The target is a DUF5680 domain-containing protein from Candidatus Dojkabacteria.

Target sequence: MDNMTLKNFIFEASTNTYASEDKNIRVKQSDSSTTIEYEKDDWKYHDNYFGGEPFGGREVVFYKEKPVWMMVYYGAVVVNEIVPDELYTVLTKALRSSTVDMPYRGPKELVDGEFRYVNELQGEVDNFSGEERIYKGDTLLYVAKYIGGLLDKS

Starting minibinder sequence: SRAERYLEKARRYLEHALRVIRRLAENGPDPAEIAVARMILRAMLYYIDEAEDEDPDASEEVRELYDRYDELFHEVRKFAREALREREEQ

The predicted pose of the binder on its target:
């Protein structure tokens, strides 16, 4: 397994968890978490998360039934007011303009009017950590923290 | 009440979801927008579920919000399938 094939599957799974058959639907668990799964060929993606806002969870990728990669995440809107839609617009622009080796992570910085997306990523798909932030002017609105890498590397 | 506060939050995320889906309809199956739509819908559904848990005799609004969620989920799923087809054609 090489890192490019892993990155391609993570990207595909993230895009297609909502595209799959009804049996890949989100499942509310007895611990109040939600599970979403996606499978293609020898690959399986598993996401289990709590909450809506804030939220936190973990993603695990399996190859031939073996866990090979994971990421733990926590995201929050950090203000009490209703956030403007421009928060999601700048996030979309950041994710779209990213050329990073890490799927669904934006560039180091993107500015769109009063809004600024920042992504402080350390490492690569095999061992990484980072933090995304979105500001309006000097006001921090949103933080997402993440950490992960390969499992049982041989 | 707590149920009413959860419903207010669900309505706010519905507004965000409608805007992101409108952008998908206008611009096509953009993977970045799909990812953001999923994030918004997760929050929306969470608050509907919490409102229902606080008031087990689900109100008409809770049912309406679940119906709206199902419609929007289907729309995002449609765009995600289109995005997959476009990538496989490459």
């Amino acid at each position: 397994m090489d890192n490019m094939t892993l990155k391609n599957f993570i990207f595909e799974a993230s895009t297609n968890t909502y595209a799959s058959e009804d049996k890949n639907i989100r499942v509310k668990q007895s611990d109040s978490s939600t599970t979403i799964e996606y499978e293609k060929d020898d690959w399986k993606y598993h996401d289990n998360y709590f909450g809506g806002e804030p939220f936190g969870g973990r993603e695990v990728v399996f190859y031939k039934e073996k866990p090979v990669w994971m990421m733990v995440y926590y995201g929050a809107v950090v203000v009490n007011e209703i956030v403007p839609d421009e928060l999601y617009t700048v996030l979309t622009k950041a994710l779209r303009s990213s050329t990073v080796d890490m799927p669904y992570r934006g560039p180091k910085e993107l500015v769109d009017g009063e809004f600024r997306y920042v992504n402080e990523l350390q490492g690569e798909v095999d061992n990484f950590s980072g933090e995304e932030r979105i500001y309006k002017g000097d006001t921090l609105l949103y933080v997402a923290k993440y950490i992960g890498g390969l499992l049982d590397k041989s | 009440s707590r149920a009413e506060r959860y419903l207010e939050k669900a309505r706010r995320y519905l507004e965000h979801a409608l805007r992101v889906i409108r952008r998908l309809a206008e611009n096509g199956p953009d993977p970045a927008e799909i990812a953001v739509a999923r994030m918004i819908l997760r929050a929306m559904l969470y608050y509907i579920d919490e409102a229902e848990d606080e008031d087990p005799d689900a109100s008409e609004e809770v049912r309406e919000l679940y119906d709206r969620y199902d419609e929007l989920f289907h729309e995002v799923r449609k765009f995600a399938r289109e995005a997959l087809r476009e990538r496989e054609e490459q």

All structures and outcomes here are computed: a prediction, not an experiment, decides how each mutant ranks.

What happens on changing the binder's alanine 35 to arginine, in helix 2, where it rests against the target's Tyr104?

Prediction: The mutant ranks higher than the start and becomes the running best. Arg35 hydrogen-bonds to the target's Ser14 backbone and touches Thr15 and Leu95. Its longer reach seems to outweigh having the target's like-charged Arg105 nearby.

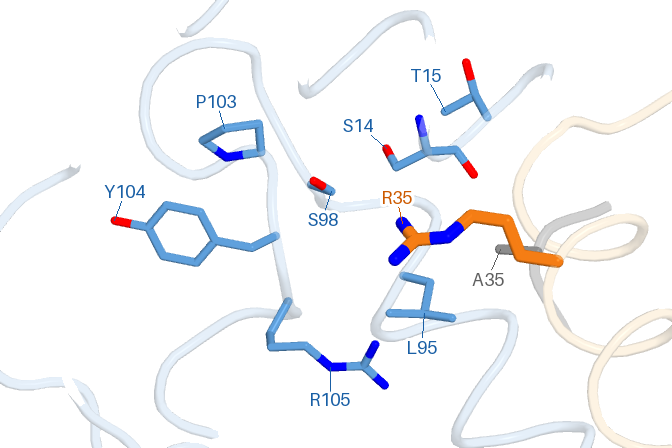
Alanine 35 to arginine, with the old side chain gray, the new one orange, and target residues including Ser14, Leu95 and Arg105 blue. Dashes in these pictures mark polar contacts in a single prediction; the description keeps to bonds found in a majority of the models.

What about arginine 38 to glycine in helix 2, with tyrosine 69 to phenylalanine and phenylalanine 73 to tyrosine in helix 3? Arg38 and Phe73 touch the target's Tyr18, while Tyr69 grazes its Arg26.

Prediction: The calculation favors the trio, which carries forward. Phe69 and Tyr73 both reach the target's Ile25, and the binder's Arg42 now hydrogen-bonds to target Tyr18. Removing a bulky side chain may let the helices settle closer, but no substitution can be credited alone.

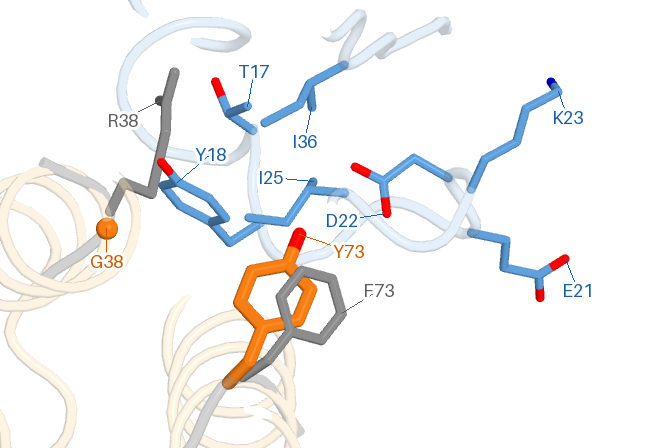
Phenylalanine 73 to tyrosine and arginine 38 to glycine, near target Tyr18 and Ile25.

In helix 1, how do lysine 9 to glutamate and arginine 12 to phenylalanine fare? Both original residues touch the target's Ile82.

Prediction: This mutant ranks lower than the running best. Phe12 keeps that contact, while Glu9 has no steady partner, a possible source of the loss.

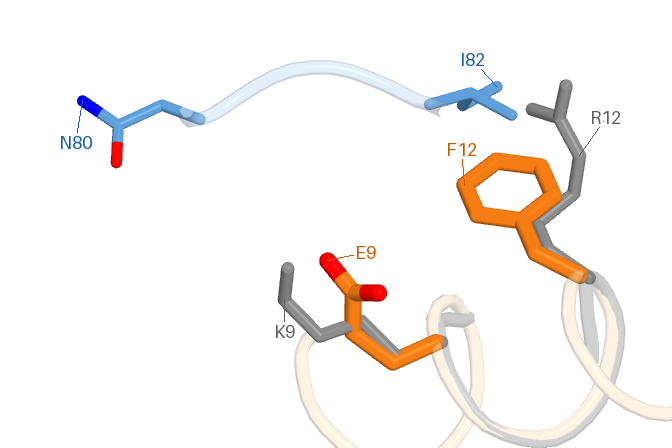
Arginine 12 to phenylalanine and lysine 9 to glutamate, near target Asn80 and Ile82.

What if helix 3 takes tyrosine 66 to glutamine, tyrosine 73 to arginine and arginine 87 to leucine? On the target, the first touches Arg26, the second meets Tyr18 and Ile25, and the third hydrogen-bonds to Thr15.

Prediction: The set is disfavored. Gln66 and Arg73 keep those neighbors, while Leu87 trades the hydrogen bond for contact with the target's Phe11. Losing that bond or the aromatic rings may be the cost.

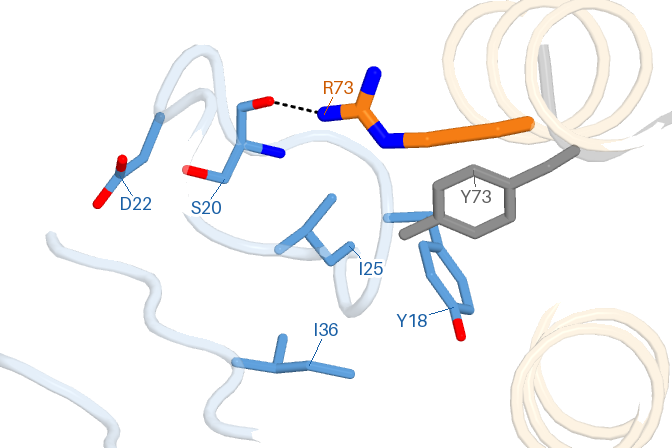
Tyrosine 73 to arginine, near target Tyr18, Ser20 and Ile25.

Does arginine 12 to serine matter, beside the target's Ile82?

Prediction: The ranking hardly moves, and the running best stays. Serine still touches Ile82, suggesting that a long, charged side chain is unnecessary here.

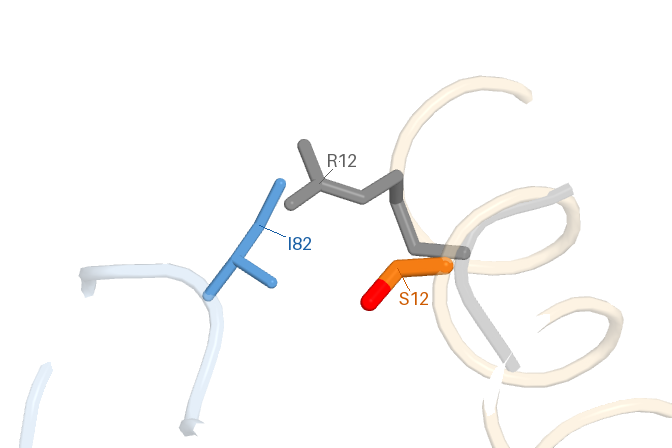
Arginine 12 to serine, beside target Ile82.

What does glutamate 50 to arginine do, at a helix 2 position with no steady target contact?

Prediction: The mutant ranks about the same and is not kept. Arginine finds no partner either, probably explaining why the charge reversal is tolerated.

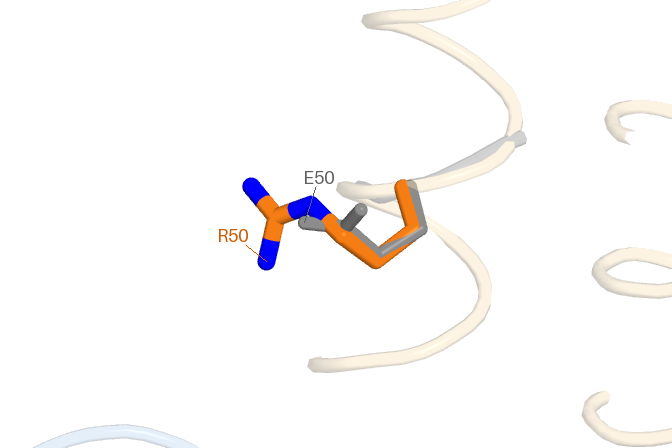
Glutamate 50 to arginine, with no target residue close enough to draw.

How about tyrosine 13 to glutamate with arginine 35 to glutamine? Tyr13, in helix 1, brushes the target's Glu53, Val77 and Tyr88, while Arg35 hydrogen-bonds to the target backbone at Ser14 and Tyr104.

Prediction: The calculation disfavors the pair. Glu13 hydrogen-bonds to target Tyr88, and Gln35 keeps the Ser14 bond but loses the one to Tyr104. Removing the like-charge pairing with target Arg105 apparently cannot offset what the two substitutions give up.

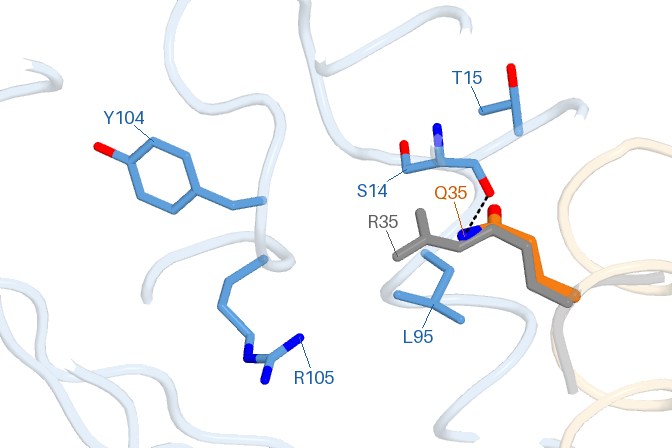
Arginine 35 to glutamine, near target Ser14, Tyr104 and Arg105.

What follows from arginine 77 to lysine in helix 3? The arginine touches the target's Tyr18, bonds to its Ser20 backbone and forms a salt bridge with its Asp22.

Prediction: There is no clear change, so arginine stays. Lysine makes only glancing contacts, which suggests that those interactions add little.

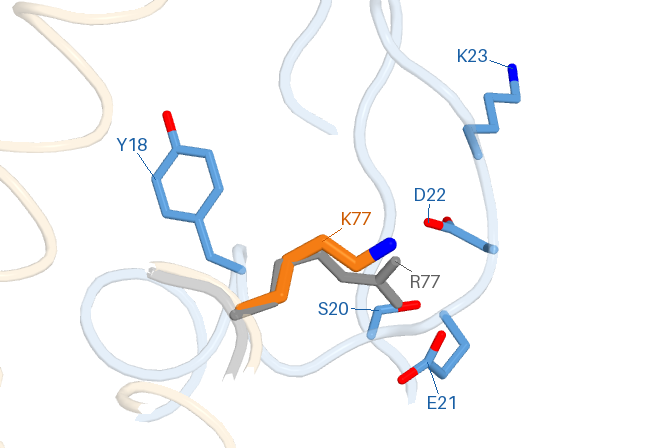
Arginine 77 to lysine, near target Tyr18, Ser20 and Asp22.

Where do tyrosine 46 to glutamine and tyrosine 66 to tryptophan lead? Tyr46, in helix 2, lies against the target's Gly51 and Gly52, and Tyr66 against its Arg26.

Prediction: The mutant ranks level with the running best and is set aside. Gln46 adds hydrogen bonds to the target backbone at Gly52 and Glu53, and Trp66 keeps its neighbor. The new bonds may merely replace bonds to water.

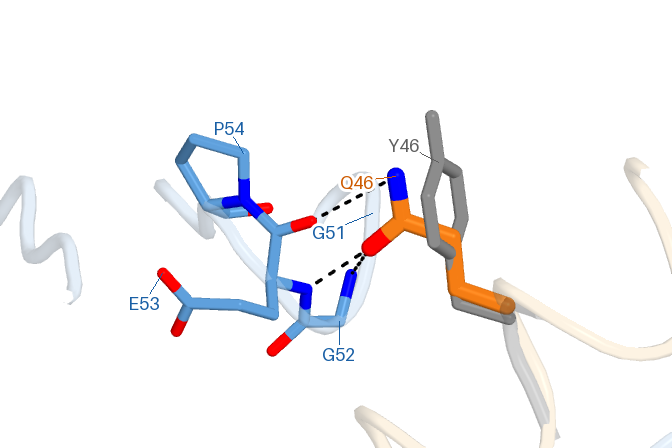
Tyrosine 46 to glutamine, near target Gly51, Gly52 and Glu53.

What if arginine 12 to serine is paired with tyrosine 46 to serine? Arg12 touches the target's Ile82, and Tyr46 its loop at Gly51 and Gly52.

Prediction: The pair ranks higher and joins the running best. Ser12 still meets target Ile82, Ser46 touches target Gly52, and the binder's Tyr13 leans on and hydrogen-bonds to target Tyr88. Since Ser12 alone was neutral, the gain likely involves Ser46, perhaps through an easier fit against the loop.

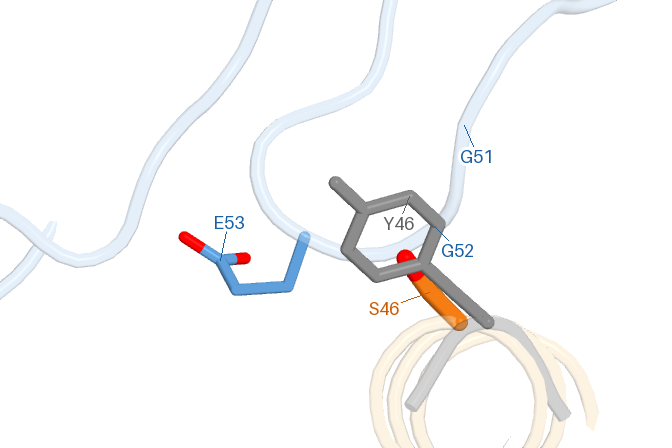
Tyrosine 46 to serine, near target Gly51, Gly52 and Glu53.

How does the binder take valine 36 to phenylalanine, alanine 43 to lysine and tyrosine 66 to phenylalanine? In helix 2, Val36 sits among the target's Tyr88, Leu91 and Thr92, and Ala43 grazes its Gly52 and Glu53. Tyr66 touches its Arg26.

Prediction: The mutant ranks far lower, and the binder cannot be placed reliably on the target. Crowding at position 36 or 43 is plausible, but there are no trustworthy contacts to confirm it.

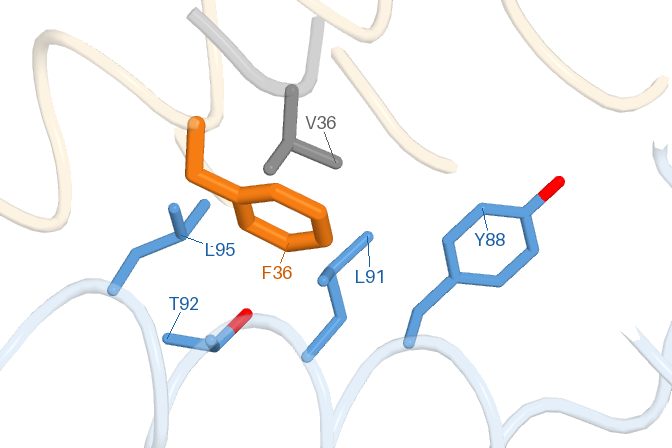
Valine 36 to phenylalanine, with target Tyr88, Leu91 and Thr92.

What about glutamate 33 to valine, where helix 2 hydrogen-bonds to the target's Thr92?

Prediction: It is disfavored. Valine's side chain cannot form that bond and only skims the target, so the position seems to need glutamate's reach and polar tip.

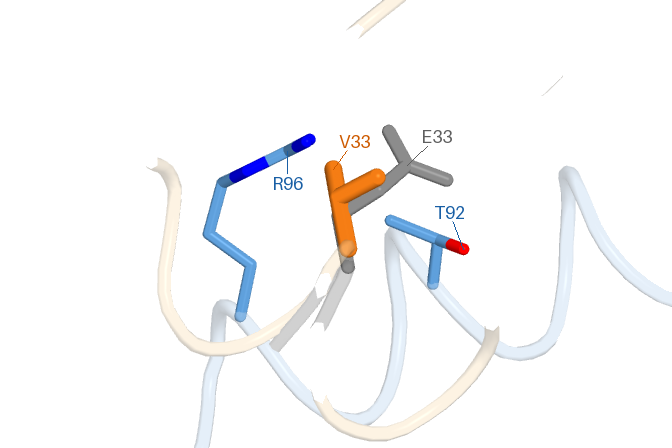
Glutamate 33 to valine, near target Thr92 and Arg96.

What comes of tyrosine 13 to asparagine with arginine 81 to tyrosine? Tyr13 touches and bonds to the target's Tyr88, while Arg81, in helix 3, meets its Ala19.

Prediction: The calculation strongly disfavors this mutant. Asn13 scarcely reaches target Tyr88, whereas Tyr81 keeps Ala19 and adds Ser20. That points toward position 13, though the substitutions are not tested apart.

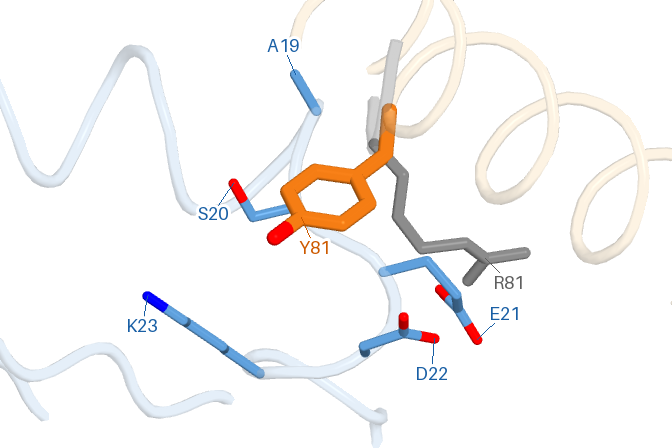
Arginine 81 to tyrosine, near target Ala19 and Ser20.

At the start of helix 2, against the target's Thr15, what does proline 31 to leucine do?

Prediction: It ranks lower. Leucine keeps the contact, so the local picture offers no explanation. Proline may help set the helix's position, since distant contacts with the target's Ile25 and Arg26 also shift.

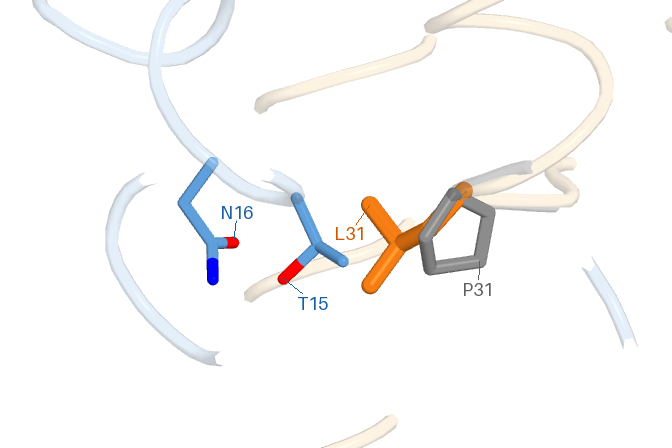
Proline 31 to leucine, near target Thr15 and Asn16.

Does arginine 35 to lysine make a difference? In the running best, Arg35 touches the target's Leu95 and lies near its Arg105.

Prediction: The two rank about equally, and arginine is retained. Lysine only brushes the target's Ser14, so arginine's particular contacts appear dispensable.

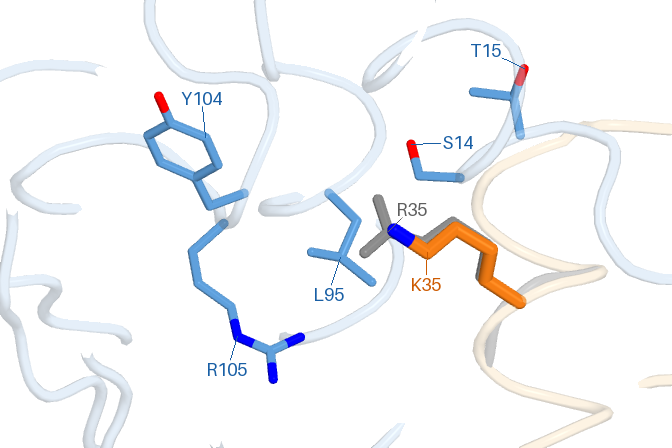
Arginine 35 to lysine, near target Ser14, Leu95 and Arg105.

What if glutamate 33 to aspartate, valine 36 to serine and tyrosine 66 to tryptophan come together? On the target, the first bonds to Thr92, the second contacts Tyr88, Leu91 and Thr92, and the third touches Arg26.

Prediction: The combination ranks far lower. Asp33 has no steady contact, Ser36 retains only target Thr92, and Trp66 stays on target Arg26. A shorter acid and lost hydrophobic contact could both contribute.

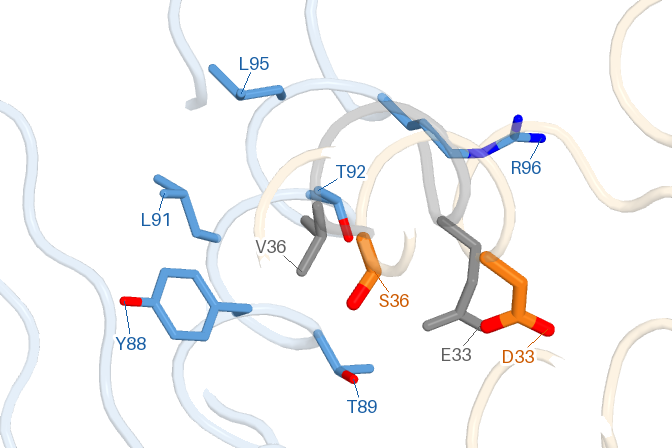
Valine 36 to serine and glutamate 33 to aspartate, near target Tyr88, Leu91 and Thr92.

How does isoleucine 40 to valine fare, where helix 2 meets the target's Tyr88?

Prediction: The ranking is essentially unchanged, and isoleucine stays. Valine reaches the same ring, so a slightly smaller hydrophobic side chain seems sufficient.

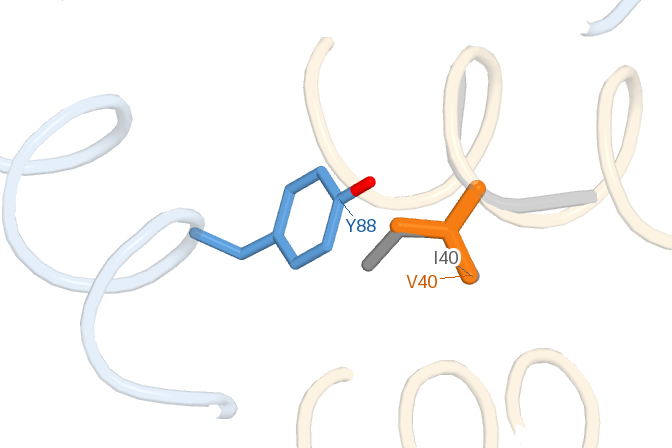
Isoleucine 40 to valine, beside target Tyr88.

What about serine 12 to valine, arginine 42 to valine and tyrosine 73 to valine? Ser12 touches the target's Ile82, and Tyr73 its Tyr18 and Ile25. Arg42, in helix 2, forms a salt bridge with the target's Asp47, bonds to Tyr18 and touches Tyr49.

Prediction: The trio is disfavored. Val12 keeps its contact, but Val42 loses both polar interactions and Val73 only grazes target Ile25. Either loss could account for the drop.

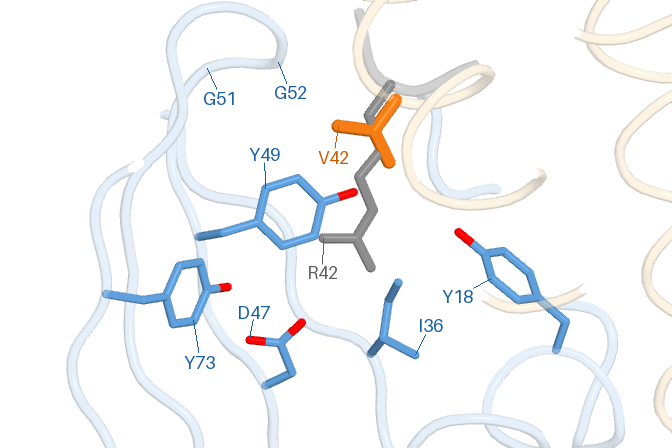
Arginine 42 to valine, near target Tyr18, Asp47 and Tyr49.

The overall best design carries arginine 12 to serine, alanine 35 to arginine, arginine 38 to glycine, tyrosine 46 to serine, tyrosine 69 to phenylalanine and phenylalanine 73 to tyrosine. It ranks far higher than the start, with a confidently predicted interface.

Final sequence: SRAERYLEKARSYLEHALRVIRRLAENGPDPAEIRVAGMILRAMLSYIDEAEDEDPDASEEVRELYDRFDELYHEVRKFAREALREREEQ

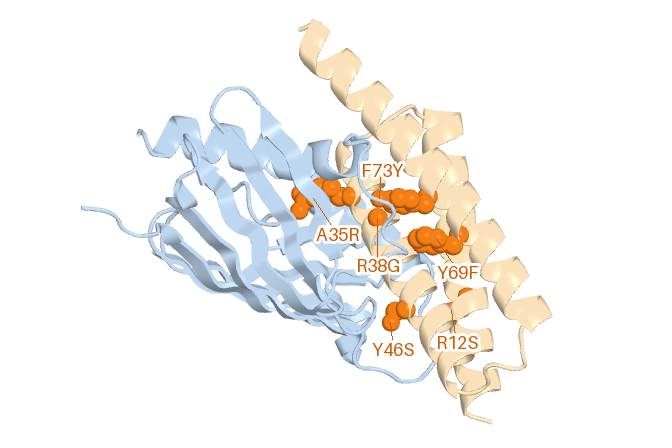
The final complex, with the target pale blue, the binder pale orange and side chains that differ from the start as orange spheres.

The predictions favor a binder that covers the target helix bearing Tyr88, Leu91 and Thr92. On the binder, that suggests a compact hydrophobic residue at 36, isoleucine or valine at 40, tyrosine at 13 and a hydrogen-bonding glutamate at 33. Nearby, they prefer proline to leucine at 31, and a long, positive side chain at 35.

Around the target's Tyr18, Ile25 and Asp47, the favored designs combine binder Arg42, aromatic rings at 69 and 73, and small residues at 38 and 46, though this evidence comes from grouped substitutions. Binder positions 12, 50 and 77 tolerate some change. The predictions argue against shortening Glu33, and most strongly against combinations that make position 36 bulky or polar or remove the ring at 13.